# Reviewing a helical minibinder against a Moorella DUF1638 protein

The binder covers a mixed surface on the DUF1638 domain-containing protein from Moorella. Helices, a strand and connecting loops contribute a cluster of aromatic and aliphatic side chains, along with several polar and charged groups.

Target sequence: MADLKFICCSVLAGEIKKVLNDLHLKADLSCLTPGLHVDNRKLEQKLVPALEDCCSKNPVLIYGSQCHPEMKTWQRKYNFRQPEEPDCIGILLGQERREQFSREARTFYLTPGWLQHWKEIFEENLGWDKTEAHLNFGRYERILFLDSGISTVDEEKLLEFFDYTGVPIEIRPVGLNHITNLIQKLIQYK

The starting design is a 66-residue minibinder with three helices, the third of which makes most of the contacts.

Starting sequence: MSEVKKSLRKFLDNIFKEYPDNPEARKTYKKLSKLIDEAEDEEEEMIIAMILEFFYQNREDLFGDR

All structures are computed, and each edit's effect is inferred from a predicted interface rather than measured. Every mutant is built from, and compared with, the best design so far, called the incumbent. Edits always refer to binder residues.

## M50→R and F55→Y

Together, M50→R and F55→Y are predicted to weaken binding. Both sit in helix 3. Arginine keeps methionine's contacts with target H117 and I121 but loses W114, while tyrosine keeps target L126 but loses W128. Binder F54 also parts from target F137. More polar side chains may suit this aromatic surface poorly, and the starting design remains the incumbent.

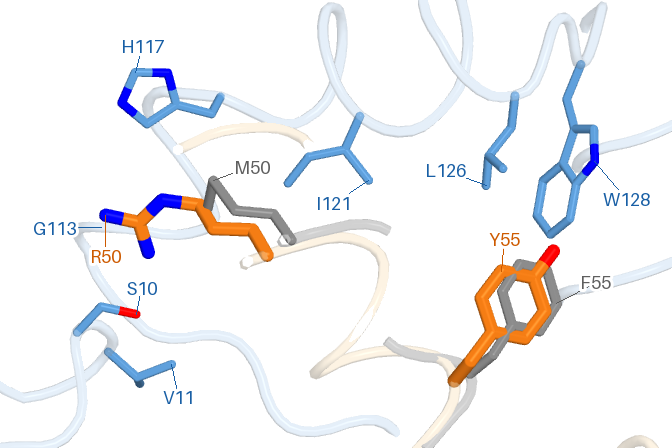
M50→R and F55→Y, with old side chains in gray, new ones in orange, and target residues including H117, I121, L126 and W128 in blue. Each close-up shows one of several predicted models, with close polar atoms joined by dashes; the text counts only contacts that most of the models share.

## E53→Q and F55→D

The mutant with E53→Q and F55→D scores far below the incumbent and is dropped. In helix 3, E53 lies against target H37 and W114, and F55 against target L126 and W128. The mutant cannot be placed reliably, so its contacts are unknown. A carboxylate facing hydrophobic residues is a plausible liability, though neither edit is isolated.

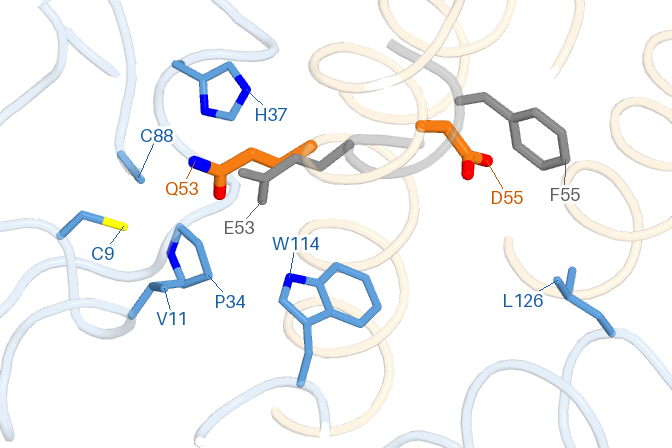
E53→Q and F55→D near target P34, H37, W114 and L126.

## M1→S and A49→G

Combining M1→S with A49→G is predicted to strengthen binding, and both edits carry forward. Binder position 1 has no lasting contact in either form. In helix 3, A49 rests on target G35, whereas glycine only grazes target P34.

The binder shifts, bringing its S7 to target K42, its I47 to target H117 and its Y56 to target V38, at the cost of Y56's hydrogen bond to the target Q66 backbone. Removing a methyl group may let the helix settle differently against the target loop, but the pair shares the credit.

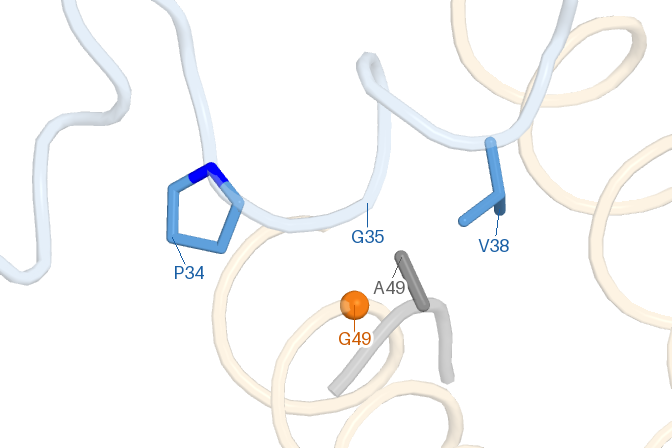
A49→G beside target P34, G35 and V38.

## S7→A and F54→Y

S7→A with F54→Y is predicted to destabilize the complex, so the incumbent stays. In helix 1, alanine still touches target D39 but cannot make serine's hydrogen bond to it. In helix 3, tyrosine retains target F108, W114, F122 and W128 while losing F137. Its hydroxyl may fit awkwardly in this aromatic pocket, although the missing hydrogen bond could also contribute.

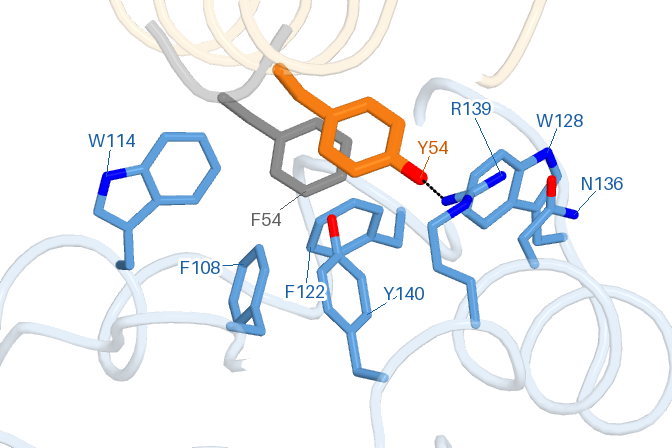
F54→Y among target F108, W114, F122, W128 and Y140.

## I47→Y

With I47→Y alone, the design is predicted to bind more tightly and becomes the incumbent. Isoleucine in helix 3 meets target H117, E120 and I121. Tyrosine preserves these contacts, reaches target N125 and hydrogen-bonds to H117. A broad ring with a polar tip seems well matched to this partly polar stretch.

The pose also moves. Binder E3 forms a salt bridge with target R41, and binder E43 is no longer close to the similarly charged target E120, so some benefit may be indirect.

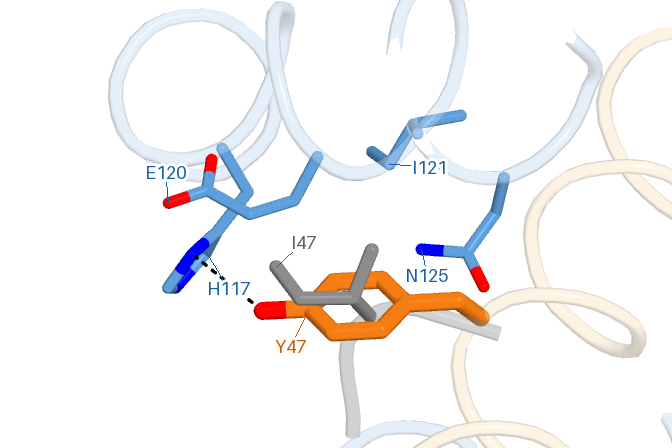
I47→Y with target H117, E120, I121 and N125.

## S7→L and F54→H

The pairing of S7→L and F54→H is predicted to be severely damaging and is discarded. No dependable pose emerges. Leucine cannot reproduce serine's hydrogen bond to target D39, and histidine is smaller and more polar than the phenylalanine in the target's aromatic pocket. Either change could contribute.

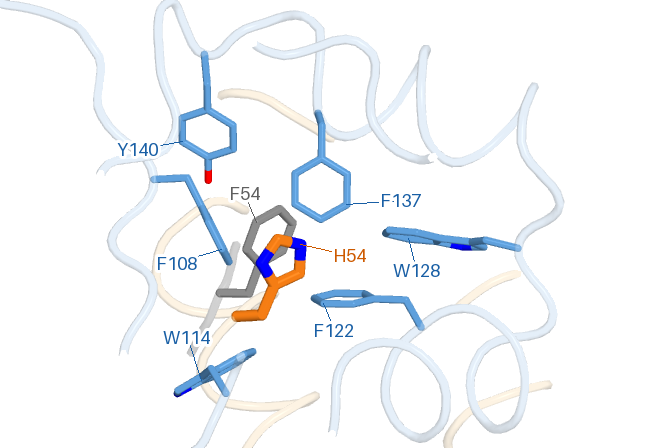
F54→H with target F108, W114, F122, W128 and F137.

## F54→I and L62→E

F54→I plus L62→E is predicted to weaken binding greatly, and neither is kept. Isoleucine gains target I121 but loses W128 and F137, suggesting that a short, branched side chain cannot span the pocket. Near the end of helix 3, position 62 trades a backbone hydrogen bond to target R139 for packing and a hydrogen bond with target Y140. Binder Y47 also loses its hold on target H117.

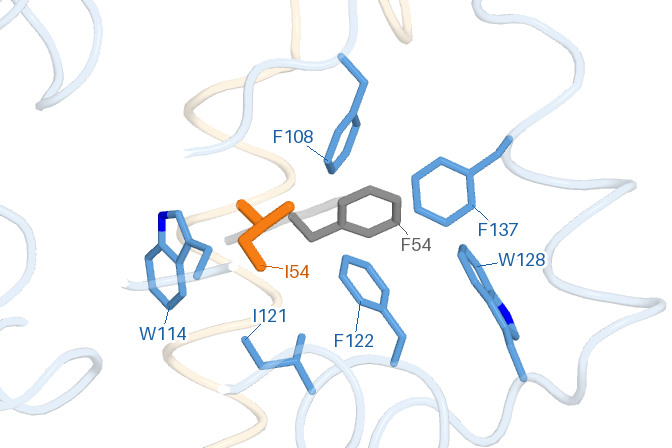
F54→I among target F108, W114, I121, F122, W128 and F137.

## F54→I and N58→D

A mutant carrying F54→I and N58→D scores far below the incumbent, which stands. N58, a turn along helix 3 from F54, ordinarily touches target F108 and hydrogen-bonds to target Y140. The mutant's placement is too uncertain to assign contacts. Removing the ring while adding a charge at the pocket's edge may disturb both sites.

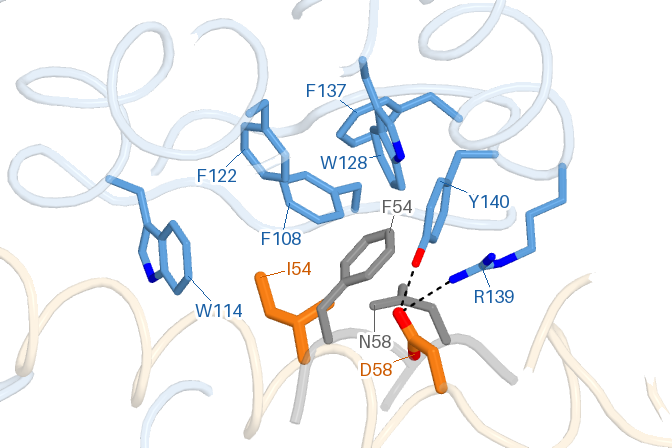
F54→I and N58→D with target F108, W114, W128, F137 and Y140.

## E24→K and E44→P

E24→K and E44→P are jointly predicted to destabilize the complex and are left behind. In helix 2, E24 forms a salt bridge with target R139. Lysine hydrogen-bonds to target N136 instead, but puts a positive charge beside that arginine. Position 44 only brushes target N125 in either form. Charge repulsion and proline's strain on helix 3 are both plausible causes.

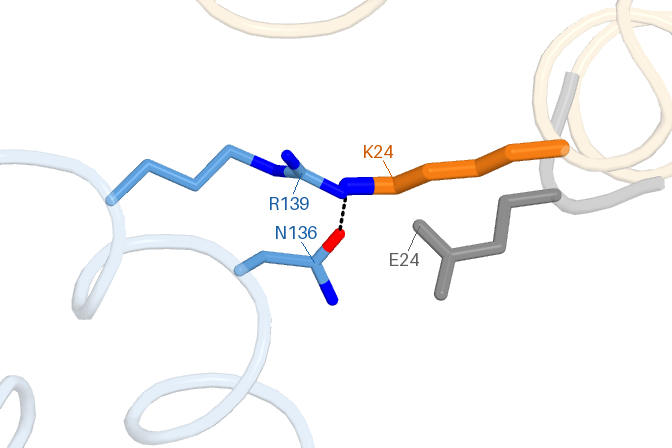
E24→K beside target N136 and R139.

## E3→Q and S7→Q

The helix 1 edits E3→Q and S7→Q are predicted to be tolerated, with no clear gain to displace the incumbent. Q3 still touches target R41 without the salt bridge. Q7 lies against target N40, whereas serine hydrogen-bonds to target D39. Binder E53 also loses its hydrogen bond to target H37. These polar interactions appear replaceable.

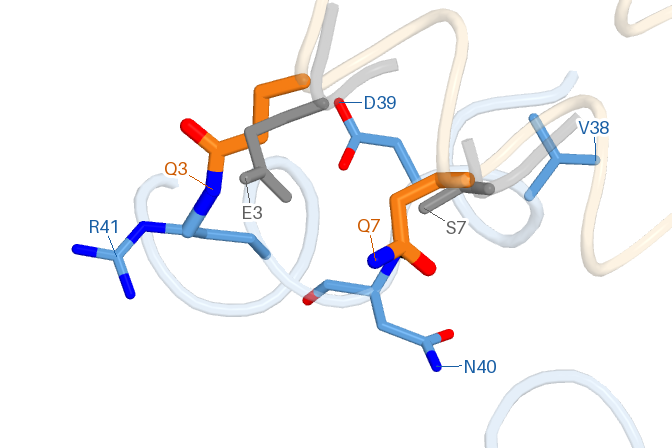
E3→Q and S7→Q with target V38, D39, N40 and R41.

## L35→F and F54→L

Introducing L35→F and F54→L is predicted to weaken binding sharply, and the mutant is set aside. In the incumbent, L35 of helix 2 touches target L126 and F54 occupies the aromatic pocket. The mutant has no trustworthy pose. Leucine may underfill the pocket, or the new ring on helix 2 may crowd its surroundings.

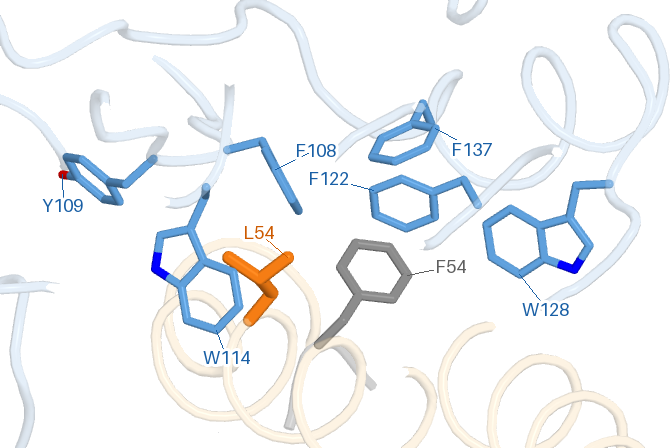
F54→L with target F108, W114, F122, W128 and F137.

## K6→R and L8→K

K6→R together with L8→K is predicted to be advantageous, making this mutant the incumbent. Both lie in helix 1, where neither original residue engages the target consistently. R6 still does not, but K8 reaches target V38, presumably through its aliphatic stem.

Elsewhere, binder E45 gains a salt bridge with target K42, while binder E53 loses its hydrogen bond to target H37. The new contacts may explain the gain, though the two edits cannot be separated.

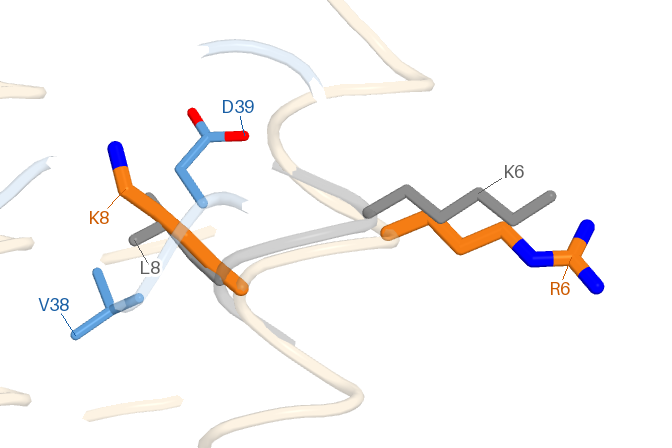
K6→R and L8→K with target V38 and D39.

## E3→L and F54→I

With E3→L and F54→I, the design is predicted to bind far more weakly and is not retained. Leucine touches target R41 but cannot form glutamate's salt bridge. Isoleucine again loses target W128 and F137, and binder N58 separates from target Y140. Because an earlier mutant tolerates losing that salt bridge, the pocket edit is the likelier cause.

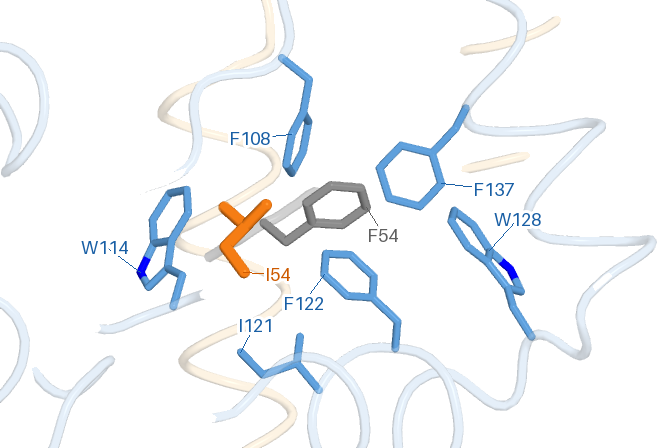
F54→I shown against target F108, W114, I121, F122, W128 and F137.

## F11→H and L52→I

The F11→H and L52→I mutant scores below the incumbent and goes no further. In helix 1, F11 covers target H37 and V38, whereas histidine meets target G35, L36 and H37. In helix 3, L52 also rests on target V38, but isoleucine only skims target G35. Both positions thus leave V38, suggesting that hydrophobic cover of this valine is useful.

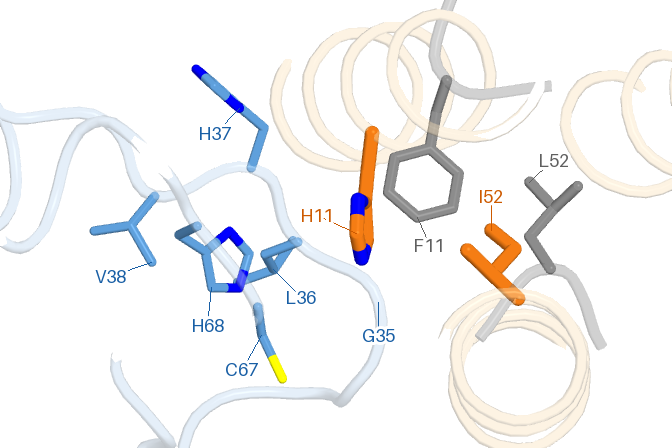
F11→H and L52→I near target G35, L36, H37 and V38.

## L32→F

On its own, L32→F is predicted to destabilize the complex substantially, so leucine stays. This helix 2 position goes from a marginal contact with target L126 to fuller packing, and binder S7 gains a hydrogen bond to target D39. These contacts do not explain the result. One possibility is that the ring disrupts packing between the binder's own helices.

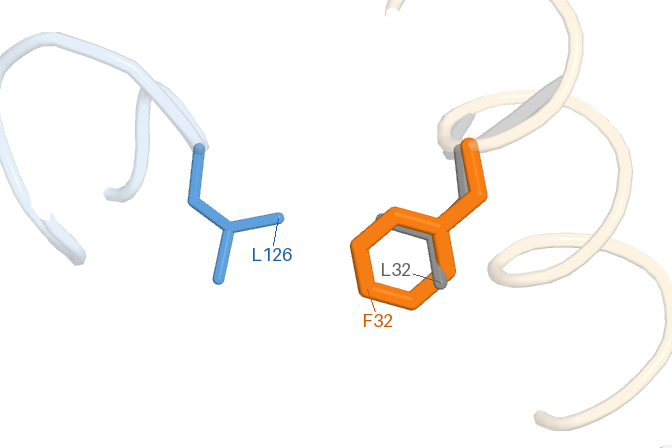
L32→F beside target L126.

## E53→H and L62→N

E53→H combined with L62→N is predicted to be damaging, leaving the incumbent in place. Histidine keeps target H37 and W114 and adds a hydrogen bond to H37. Asparagine hydrogen-bonds to target R139, as leucine's backbone does, but gives up packing with target N136. Binder N58 also loses target Y140, and these losses may outweigh the added bond.

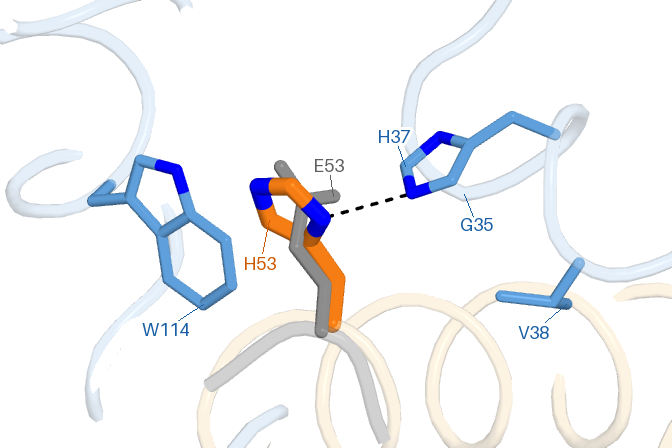
E53→H with target G35, H37, V38 and W114.

## S7→Y and F54→I

Pairing S7→Y with F54→I is predicted to weaken binding markedly, and both are dropped. Serine hydrogen-bonds to the target N40 backbone, while tyrosine bonds to N40 and also reaches target H68. Isoleucine once more lacks target W128 and F137. Binder M50 loses target W114, and binder N58 loses target Y140. Extra contact on helix 1 apparently cannot offset the losses around the pocket.

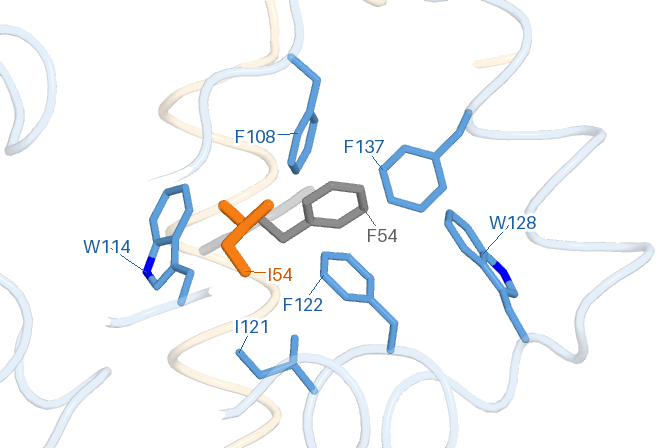
F54→I and the surrounding target F108, W114, I121, F122, W128 and F137.

## L62→M

L62→M is predicted to leave binding essentially unchanged, and the incumbent is kept. Methionine preserves leucine's contact with target N136 and the backbone hydrogen bond to target R139, while adding packing against R139. A similar hydrophobic side chain seems to serve equally well here.

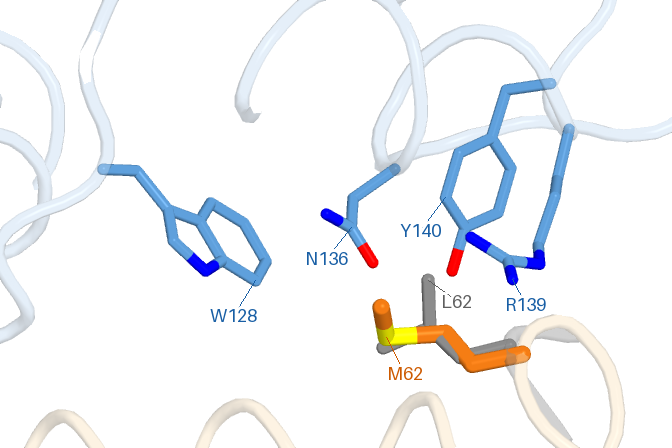
L62→M with target W128, N136, R139 and Y140.

## The resulting design

The best design carries M1→S, K6→R, L8→K, I47→Y and A49→G. It scores far above the starting design, and its interface is predicted with confidence.

Final sequence: SSEVKRSKRKFLDNIFKEYPDNPEARKTYKKLSKLIDEAEDEEEEMYIGMILEFFYQNREDLFGDR

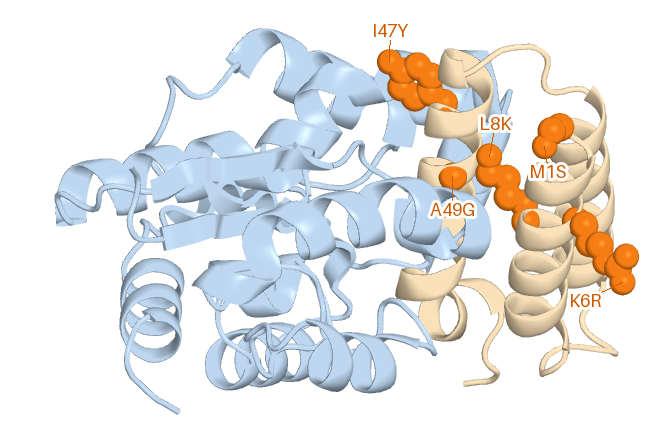
The whole final complex, with the target in pale blue, the binder in pale orange and side chains that differ from the start as orange spheres.

## What this target wants from a binder

The predictions favor phenylalanine at binder position 54, spanning target F108, W114, F122, W128 and F137. The mutant with tyrosine there scores below its incumbent, and those with histidine, leucine or isoleucine score far below. Each includes a second edit, so the case rests on the consistency of the pattern.

Around this anchor, the favored binder keeps M50, I51 and F55 hydrophobic against the patch formed by target W114, I121, L126 and W128. Tyrosine at binder position 47, lying along target H117 to N125, is the only gain isolated by a single edit. Binder N58 supplies a neutral hydrogen-bonding partner for target Y140, and binder position 62 accepts leucine or methionine.

Near target P34 to V38, the predictions favor glycine at binder position 49 and lysine at position 8, each introduced with a companion edit, while binder F11 and L52 cover target V38. Binder positions 3 and 7 tolerate glutamine.

The predictions argue against replacing binder F54 or placing phenylalanine at position 32. With less certainty, because the edits come in pairs, they also discourage charged or more polar residues at binder positions 50 and 55, proline in helix 3, and a positive charge facing target R139.